# An antibody against cytochrome c-551

An aspartate, the last of three consecutive acidic residues, lies within this site on cytochrome c-551 from Pseudomonadota. The binder is an antibody Fv, numbered sequentially along each chain. All structures and binding outcomes here are computed, and none has been tested by experiment.

Target: MKSLSLLIAVGATVFSMSSMAAPDEDAAMKLAKDSGCTKCHSVDKTKKGPAYQKTAAKFKGKADAESKIYDSLTKPHKVKFEDGTEEEHKLVKSKDEAQIRNLVQWILAQ

Starting design: VH: EVQLVESGGGLVQPGGSLRLSCAASGFTDDFVSLHWVRQSPGKGLEWVARIYPDVDFARYADSVKGRFTISADTSKNTAYLQMNSLRAEDTAIYYCSRPKGIDTKALAYWGQGTLVTVSS VL: DIQMTQSPILLSASVGDRVTITCRASQDISNALAWYQQRTNGSPRLLIYSASSLQSGVPSRFSGSRSGTDFTLTISSLQPEDEADYYCQQGYSVRYTFGAGTKVEIK

Predicted complex (target, then binder):
Amino acid sequence: MKSLSLLIAVGATVFSMSSMAAPDEDAAMKLAKDSGCTKCHSVDKTKKGPAYQKTAAKFKGKADAESKIYDSLTKPHKVKFEDGTEEEHKLVKSKDEAQIRNLVQWILAQ
Amino acid sequence: EVQLVESGGGLVQPGGSLRLSCAASGFTDDFVSLHWVRQSPGKGLEWVARIYPDVDFARYADSVKGRFTISADTSKNTAYLQMNSLRAEDTAIYYCSRPKGIDTKALAYWGQGTLVTVSS
Amino acid sequence: DIQMTQSPILLSASVGDRVTITCRASQDISNALAWYQQRTNGSPRLLIYSASSLQSGVPSRFSGSRSGTDFTLTISSLQPEDEADYYCQQGYSVRYTFGAGTKVEIK
């Protein structure tokens, strides 16, 4: 039955079992730090931005979770804070799709 | 040239507290984690905790969660392990350790260890 | 947690022998496997990382390999200074775990 899910994942003969591997936390932490994400986010405490645990909970079970987080990390947009100020949301400093997707998966796993 | 030095071990009664320090020197940093690993005759090597110093994020082994807190002061290149509610089973040599790079998932640098004995 | 089952517990061999220590992971851990040496009264020393990559400064008689969830540390020609305890460690999960160790003795 496990082979059924692998085979039915149509579109690639080597279905991305690798895409179901646990995210690399060290790589995620480095990208988040290098990109300035941790100035506003932490894992378990809300700072200027929501805790990653809150973000993961918000998207639990949602089919578009990955794409929405990916877009937030890669597409220019503004965020508004409780003190009324606005800033451009920081974007990841990597163009490596695998690194960005790894960070998305790590955030969702919190 | 690179060095990790643990300190703060000693004899403590069950239920007591102790704080370990790990002073790092000679590192020119990439972003890395810092770990505590302990070793006892009954349990061998056991990973205890790690911190990512610049992001204030930590992971813990289940056996110490809620009792131990890892922290770091990057201005002093020092990490700490606050150990509360100590038990006899926490008796071990405590090492601090860190990887060489983020891709290895391995601990390339180790201190000499500091002994913690929890006994009445 | 991922269990790392290490064998043998004790290995006695002569100088010059080929020595093999194995470590089995309770699940797939990709290549996230390290080997350590610990001599009497010493700290652990990293030998192999990423299952098969030799750490800088480690003699080339040490090698690592992977077959699925089975990992092997090989010492091609045992030397007197190789008398030590050897440990595997997985770094795949957020919580690292170690094997129970293999004591290598010189006959």

That aspartate is target D26. Each variant is made from, and compared with, the reference: the best design so far.

## The acidic patch and its neighbors

Variant 1. Heavy-chain K105 forms salt bridges with target D24 and D26. What does K105Y do?

Prediction: The replacement is expected to reduce affinity. The model cannot place the complex reliably, but removing a positive charge beside two carboxylates is a likely cause. The starting design remains the reference.

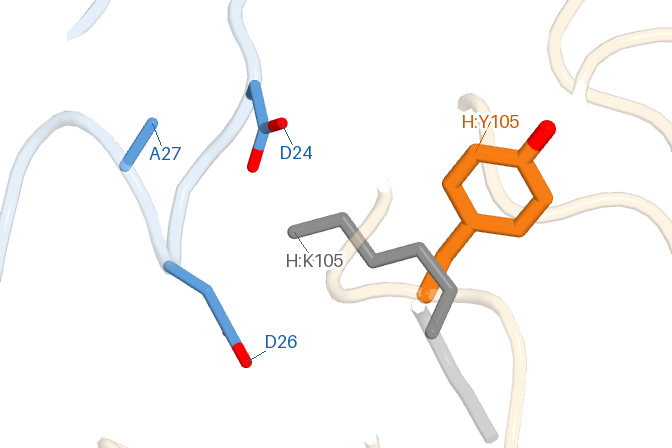
Heavy-chain K105Y near target D24, D26 and A27, with the old side chain gray, the new one orange and target residues blue. Throughout, dashed lines are the polar contacts of just the one model drawn; the text counts only contacts that most of the models share.

Variant 2. Heavy-chain F31 rests against target K33, heavy-chain Y52 contacts E25, D26 and M29 and hydrogen-bonds to D26, and light-chain Y92 touches A22. What follows from heavy-chain F31W and Y52M with light-chain Y92I?

Prediction: A predicted loss, with no dependable binding geometry, so the reference stands. Methionine lacks tyrosine's hydrogen-bonding hydroxyl, though any of the three replacements could be responsible.

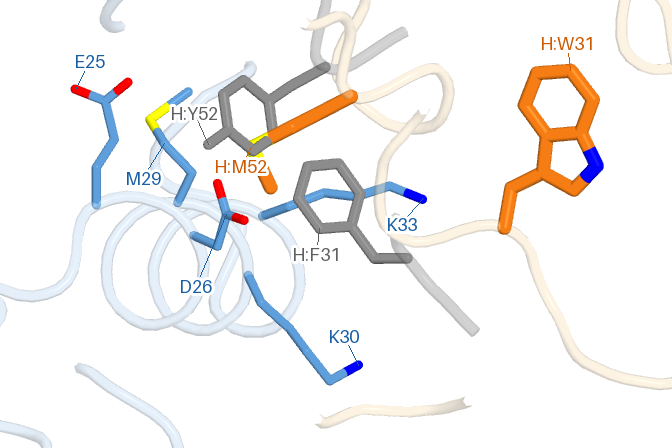
Heavy-chain Y52M and F31W beside target E25, D26, M29, K30 and K33.

Variant 3. Heavy-chain V55 lies against target M29, K33 and T38. How does V55Q fare?

Prediction: Predicted binding is about the same, and the reference is kept. Glutamine touches M29 and T38 and hydrogen-bonds to the M29 backbone, while heavy-chain F57 loses contact with target E25 and W106. These effects may cancel.

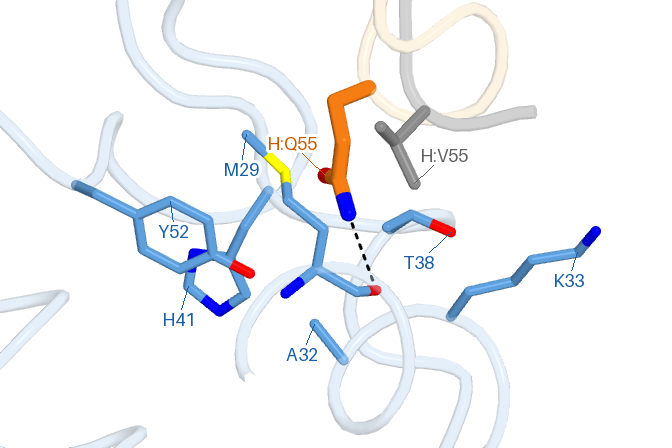
Heavy-chain V55Q among target M29, A32, K33, T38, H41 and Y52.

Variant 4. Heavy-chain I102 contacts target D26, A27 and K30, while P99 and G101 in the same loop have no steady partner. What happens with P99G, G101D and I102P?

Prediction: Together they are predicted to weaken binding and are dropped. The complex is too uncertain to inspect. Relocating a proline could reshape the loop, and the added aspartate may be unwelcome near the acidic patch.

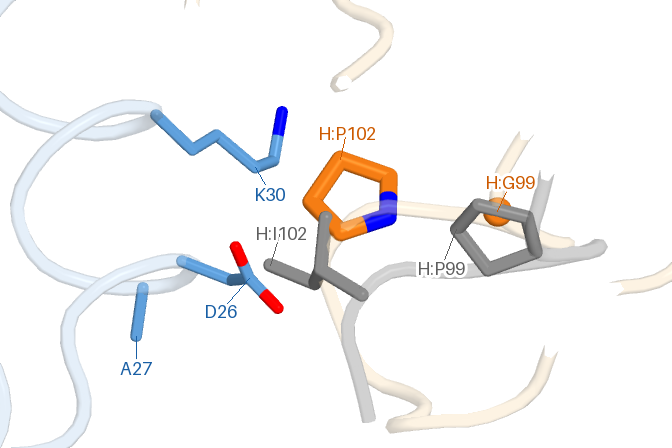
Heavy-chain I102P and P99G with target D26, A27 and K30.

Variant 5. Heavy-chain Y52 hydrogen-bonds to target D26 and touches E25 and M29, while light-chain Y96 only grazes D26. What of heavy-chain Y52V with light-chain Y96F?

Prediction: Expected affinity falls sharply, and the reference is unchanged. No trustworthy arrangement emerges. Both replacements remove a hydroxyl near D26, which plausibly leaves its carboxylate short of partners.

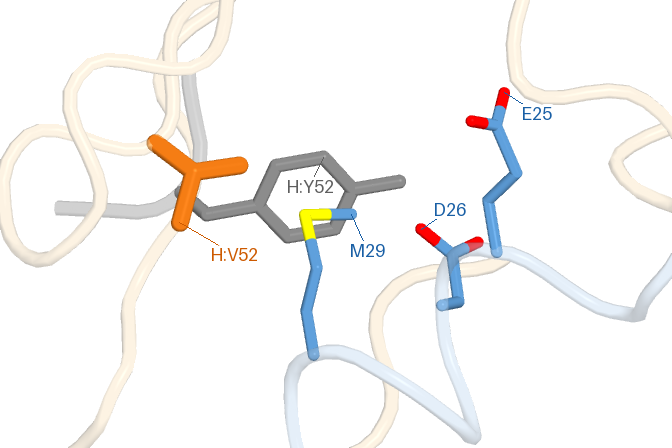
Heavy-chain Y52V near target E25, D26 and M29.

## Around target T38, E25 and D26

Variant 6. Heavy-chain V55 still contacts target M29, K33 and T38. What does V55T do?

Prediction: It is predicted to strengthen binding, and this variant becomes the reference. Threonine keeps only the T38 contact. Heavy-chain D56 gains a salt bridge with target K47, while heavy-chain D54 loses touch with K33. A small polar side chain may let the loop settle better than valine or the longer glutamine does.

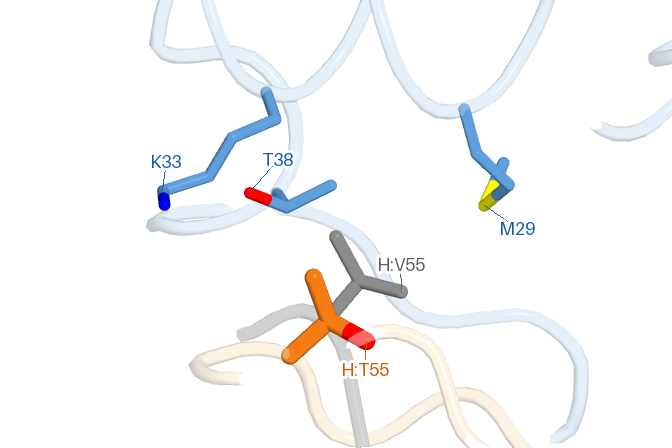
Heavy-chain V55T beside target M29, K33 and T38.

Variant 7. Heavy-chain T104 has no steady partner, and light-chain V94 leans on target E25. What is the effect of heavy-chain T104I with light-chain V94N?

Prediction: The pair is expected to enhance affinity, and both enter the reference. The antibody shifts, with I104 against target D26 and K30 and N94 hydrogen-bonding to the backbone of P23 and E25. Heavy-chain R50 gains a salt bridge with D26, heavy-chain Y52 bonds to that residue's backbone, and heavy-chain F31 loses its contacts with M29, K30 and K33. Added packing and hydrogen bonds may both contribute.

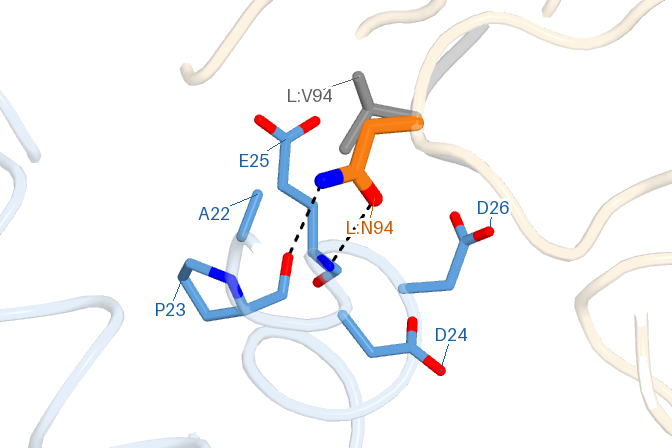
Light-chain V94N along target A22 to D26, with the old binder laid onto the new pose.

Variant 8. Heavy-chain K105 bridges target D24 and D26, and light-chain Y96 now hydrogen-bonds to D26. What follows from heavy-chain K105R with light-chain Y96F?

Prediction: A large predicted loss, so neither is adopted. The model finds no convincing placement. Arginine preserves the charge, so its bulkier shape, the missing tyrosine hydroxyl, or both may be responsible.

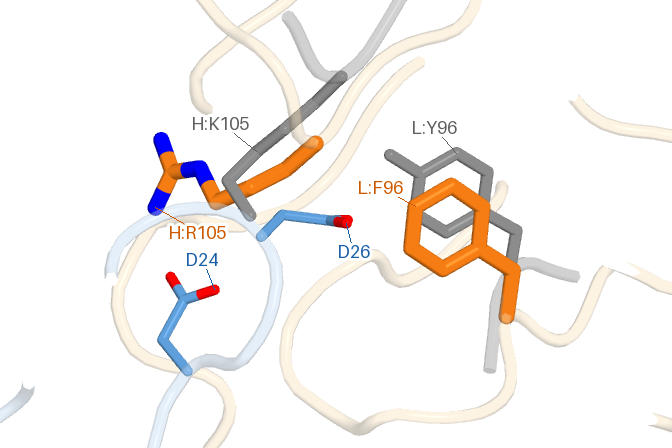
Heavy-chain K105R and light-chain Y96F near target D24 and D26.

## The helix face and its flanks

Variant 9. Heavy-chain V32 and K100 have no steady target contact, and G101 just brushes target K30. What do V32Y, K100S and G101S do?

Prediction: They are predicted to strengthen binding, and all three join the reference. Y32 lies along target K30, K33 and D34 and hydrogen-bonds to D34. The backbone of heavy-chain F31 bonds to K33, while heavy-chain Y52 loses its bond to the D26 backbone. Neither serine makes steady contact, so the tyrosine is the likeliest contributor, though it is not isolated here.

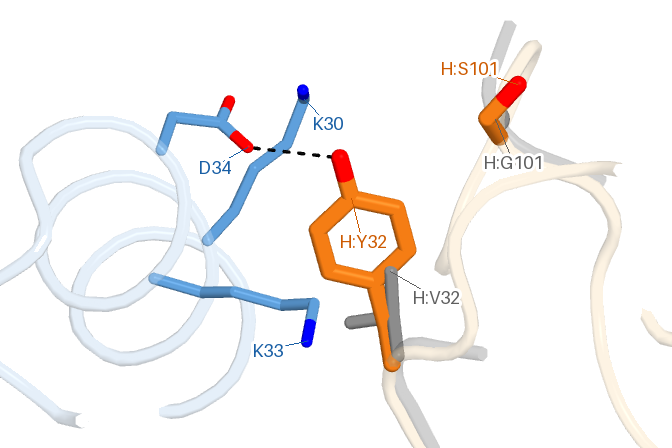
Heavy-chain V32Y and G101S with target K30, K33 and D34.

Variant 10. Heavy-chain F57 nestles against target E25, M29, V43 and W106, and heavy-chain K105 pairs with D24 and D26. How do F57K and K105Y fare?

Prediction: They are expected to reduce affinity greatly and are set aside. The antibody shifts. K57 hydrogen-bonds to target Q110 but leaves M29, and Y105 offers D24 a hydrogen bond in place of two salt bridges. Lost charge pairing and a lysine on a largely nonpolar surface probably both hurt.

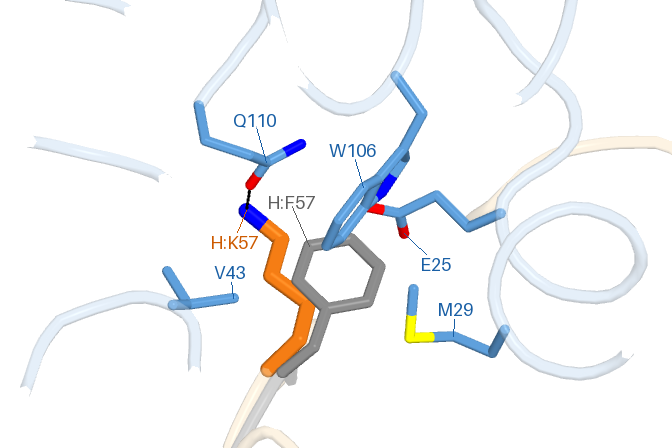
Heavy-chain F57K among target E25, M29, V43, W106 and Q110.

Variant 11. Light-chain N94 hydrogen-bonds to the backbone of target P23 and E25. What does the reversion N94V do?

Prediction: Predicted binding weakens markedly, so asparagine stays. Valine still touches E25 but makes neither hydrogen bond, and a new contact between heavy-chain D30 and target K33 does not compensate. This lone replacement suggests that the backbone bonds matter greatly.

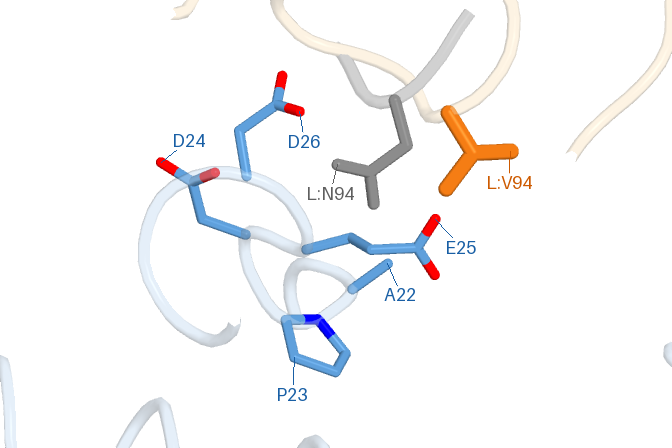
Light-chain N94V along target A22 to D26.

Variant 12. Heavy-chain D30 sits near the like-charged target D34, heavy-chain D54 forms a salt bridge with K33 and touches T38, and heavy-chain F57 covers E25, M29, V43 and W106. What happens with D30W, D54L and F57M?

Prediction: A steep predicted loss leaves the reference in place. The binding geometry is unresolved. Any relief of repulsion may be outweighed by losing a salt bridge and an aromatic ring, or by tryptophan's bulk.

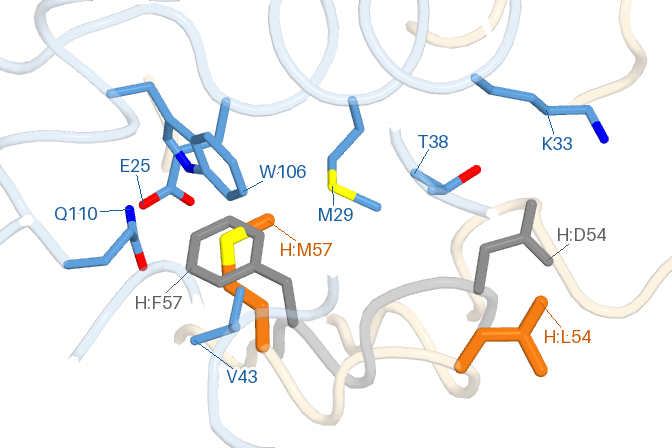
Heavy-chain F57M and D54L with target E25, M29, K33, T38, V43, W106 and Q110.

Variant 13. Heavy-chain F31 hydrogen-bonds to target K33 through its backbone, and heavy-chain K105 bridges D24 and D26. What of F31Y with K105H?

Prediction: Affinity is expected to drop substantially, and the pair is discarded. Y31 scarcely reaches K33, and H105 hydrogen-bonds to D24 without either salt bridge. Bonds from heavy-chain T55 to target V43 and from light-chain N94 to P23 also disappear. Mostly neutral histidine is probably a poor substitute for lysine, though Y31 may share the blame.

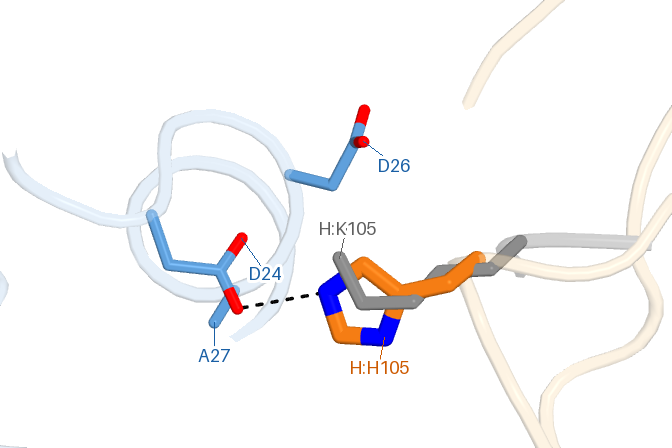
Heavy-chain K105H near target D24, D26 and A27.

Variant 14. Heavy-chain Y32 lies along target K30, K33 and D34 and hydrogen-bonds to D34. What does Y32G do?

Prediction: It is predicted to weaken binding, so tyrosine is retained. Glycine makes no steady contact. This supports a role for the ring and its hydroxyl, although glycine may also loosen the loop.

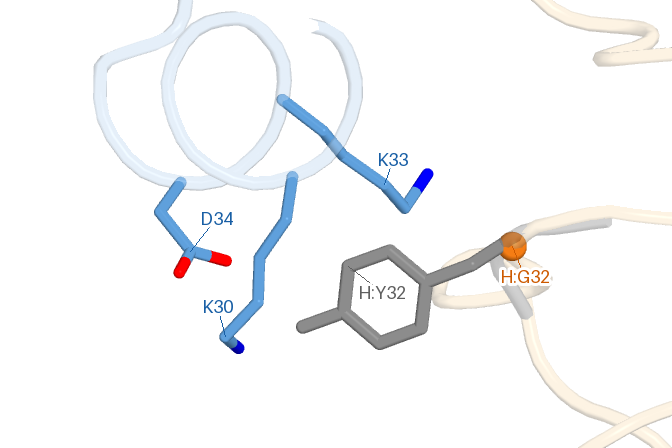
Heavy-chain Y32G beside target K30, K33 and D34.

Variant 15. Heavy-chain I104 contacts target D26 and K30, light-chain N94 bonds to the P23 and E25 backbone, and light-chain Y96 bonds to D26. What follows from heavy-chain I104L with light-chain N94G and Y96D?

Prediction: A predicted loss, and the reference holds. L104 keeps only D26, G94 hardly reaches E25, and D96 has no steady partner. Heavy-chain R50 also loses its salt bridge with D26. Fewer hydrogen bonds and an extra negative charge near the acidic patch are plausible causes.

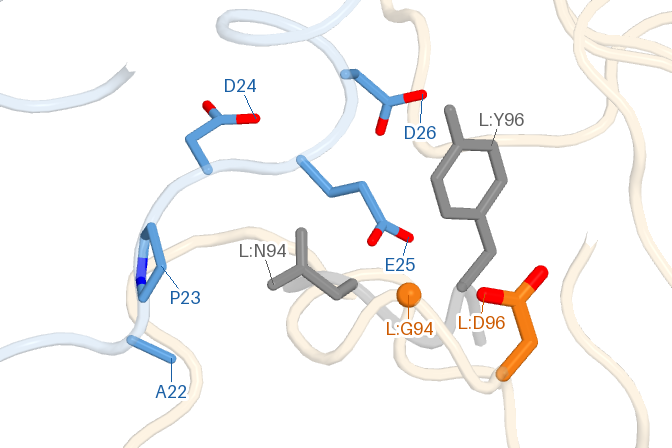
Light-chain N94G and Y96D along target A22 to D26.

## What this target wants

Variant 9 is the best design, carrying heavy-chain V32Y, V55T, K100S, G101S and T104I and light-chain V94N. It is predicted to bind far better than the start, with moderate confidence in the modelled interface.

Final design: VH: EVQLVESGGGLVQPGGSLRLSCAASGFTDDFYSLHWVRQSPGKGLEWVARIYPDTDFARYADSVKGRFTISADTSKNTAYLQMNSLRAEDTAIYYCSRPSSIDIKALAYWGQGTLVTVSS VL: DIQMTQSPILLSASVGDRVTITCRASQDISNALAWYQQRTNGSPRLLIYSASSLQSGVPSRFSGSRSGTDFTLTISSLQPEDEADYYCQQGYSNRYTFGAGTKVEIK

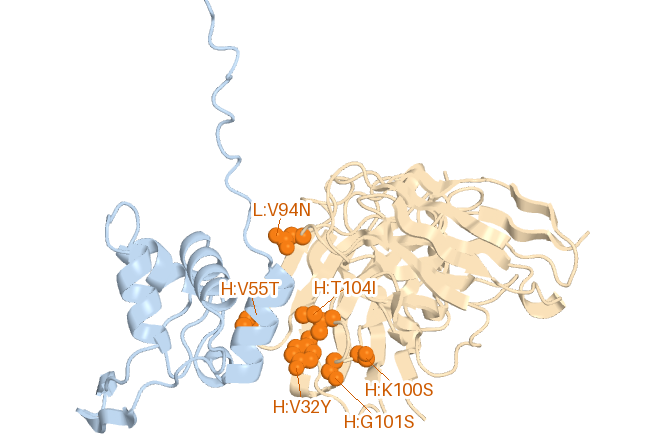
The whole final complex, with the target pale blue, the binder pale orange and side chains that differ from the start as orange spheres.

The predictions favor positive charges and hydrogen-bond donors around target D24, E25 and D26: lysine at heavy-chain 105, arginines at heavy-chain 50 and 59, and tyrosines at heavy-chain 52 and light-chain 96. Single replacements support that lysine, an asparagine at light-chain 94 for the target backbone, a tyrosine at heavy-chain 32 for K30, K33 and D34, and a small polar threonine at heavy-chain 55 beside T38.

Less directly, they favor heavy-chain F57 against target M29, V43 and W106, heavy-chain I104 against D26 and K30, and heavy-chain D54 opposite K33. They argue against trading salt bridges for neutral contacts, removing hydroxyls around D26, or adding negative charge near the acidic patch, although much of that evidence comes from combined replacements.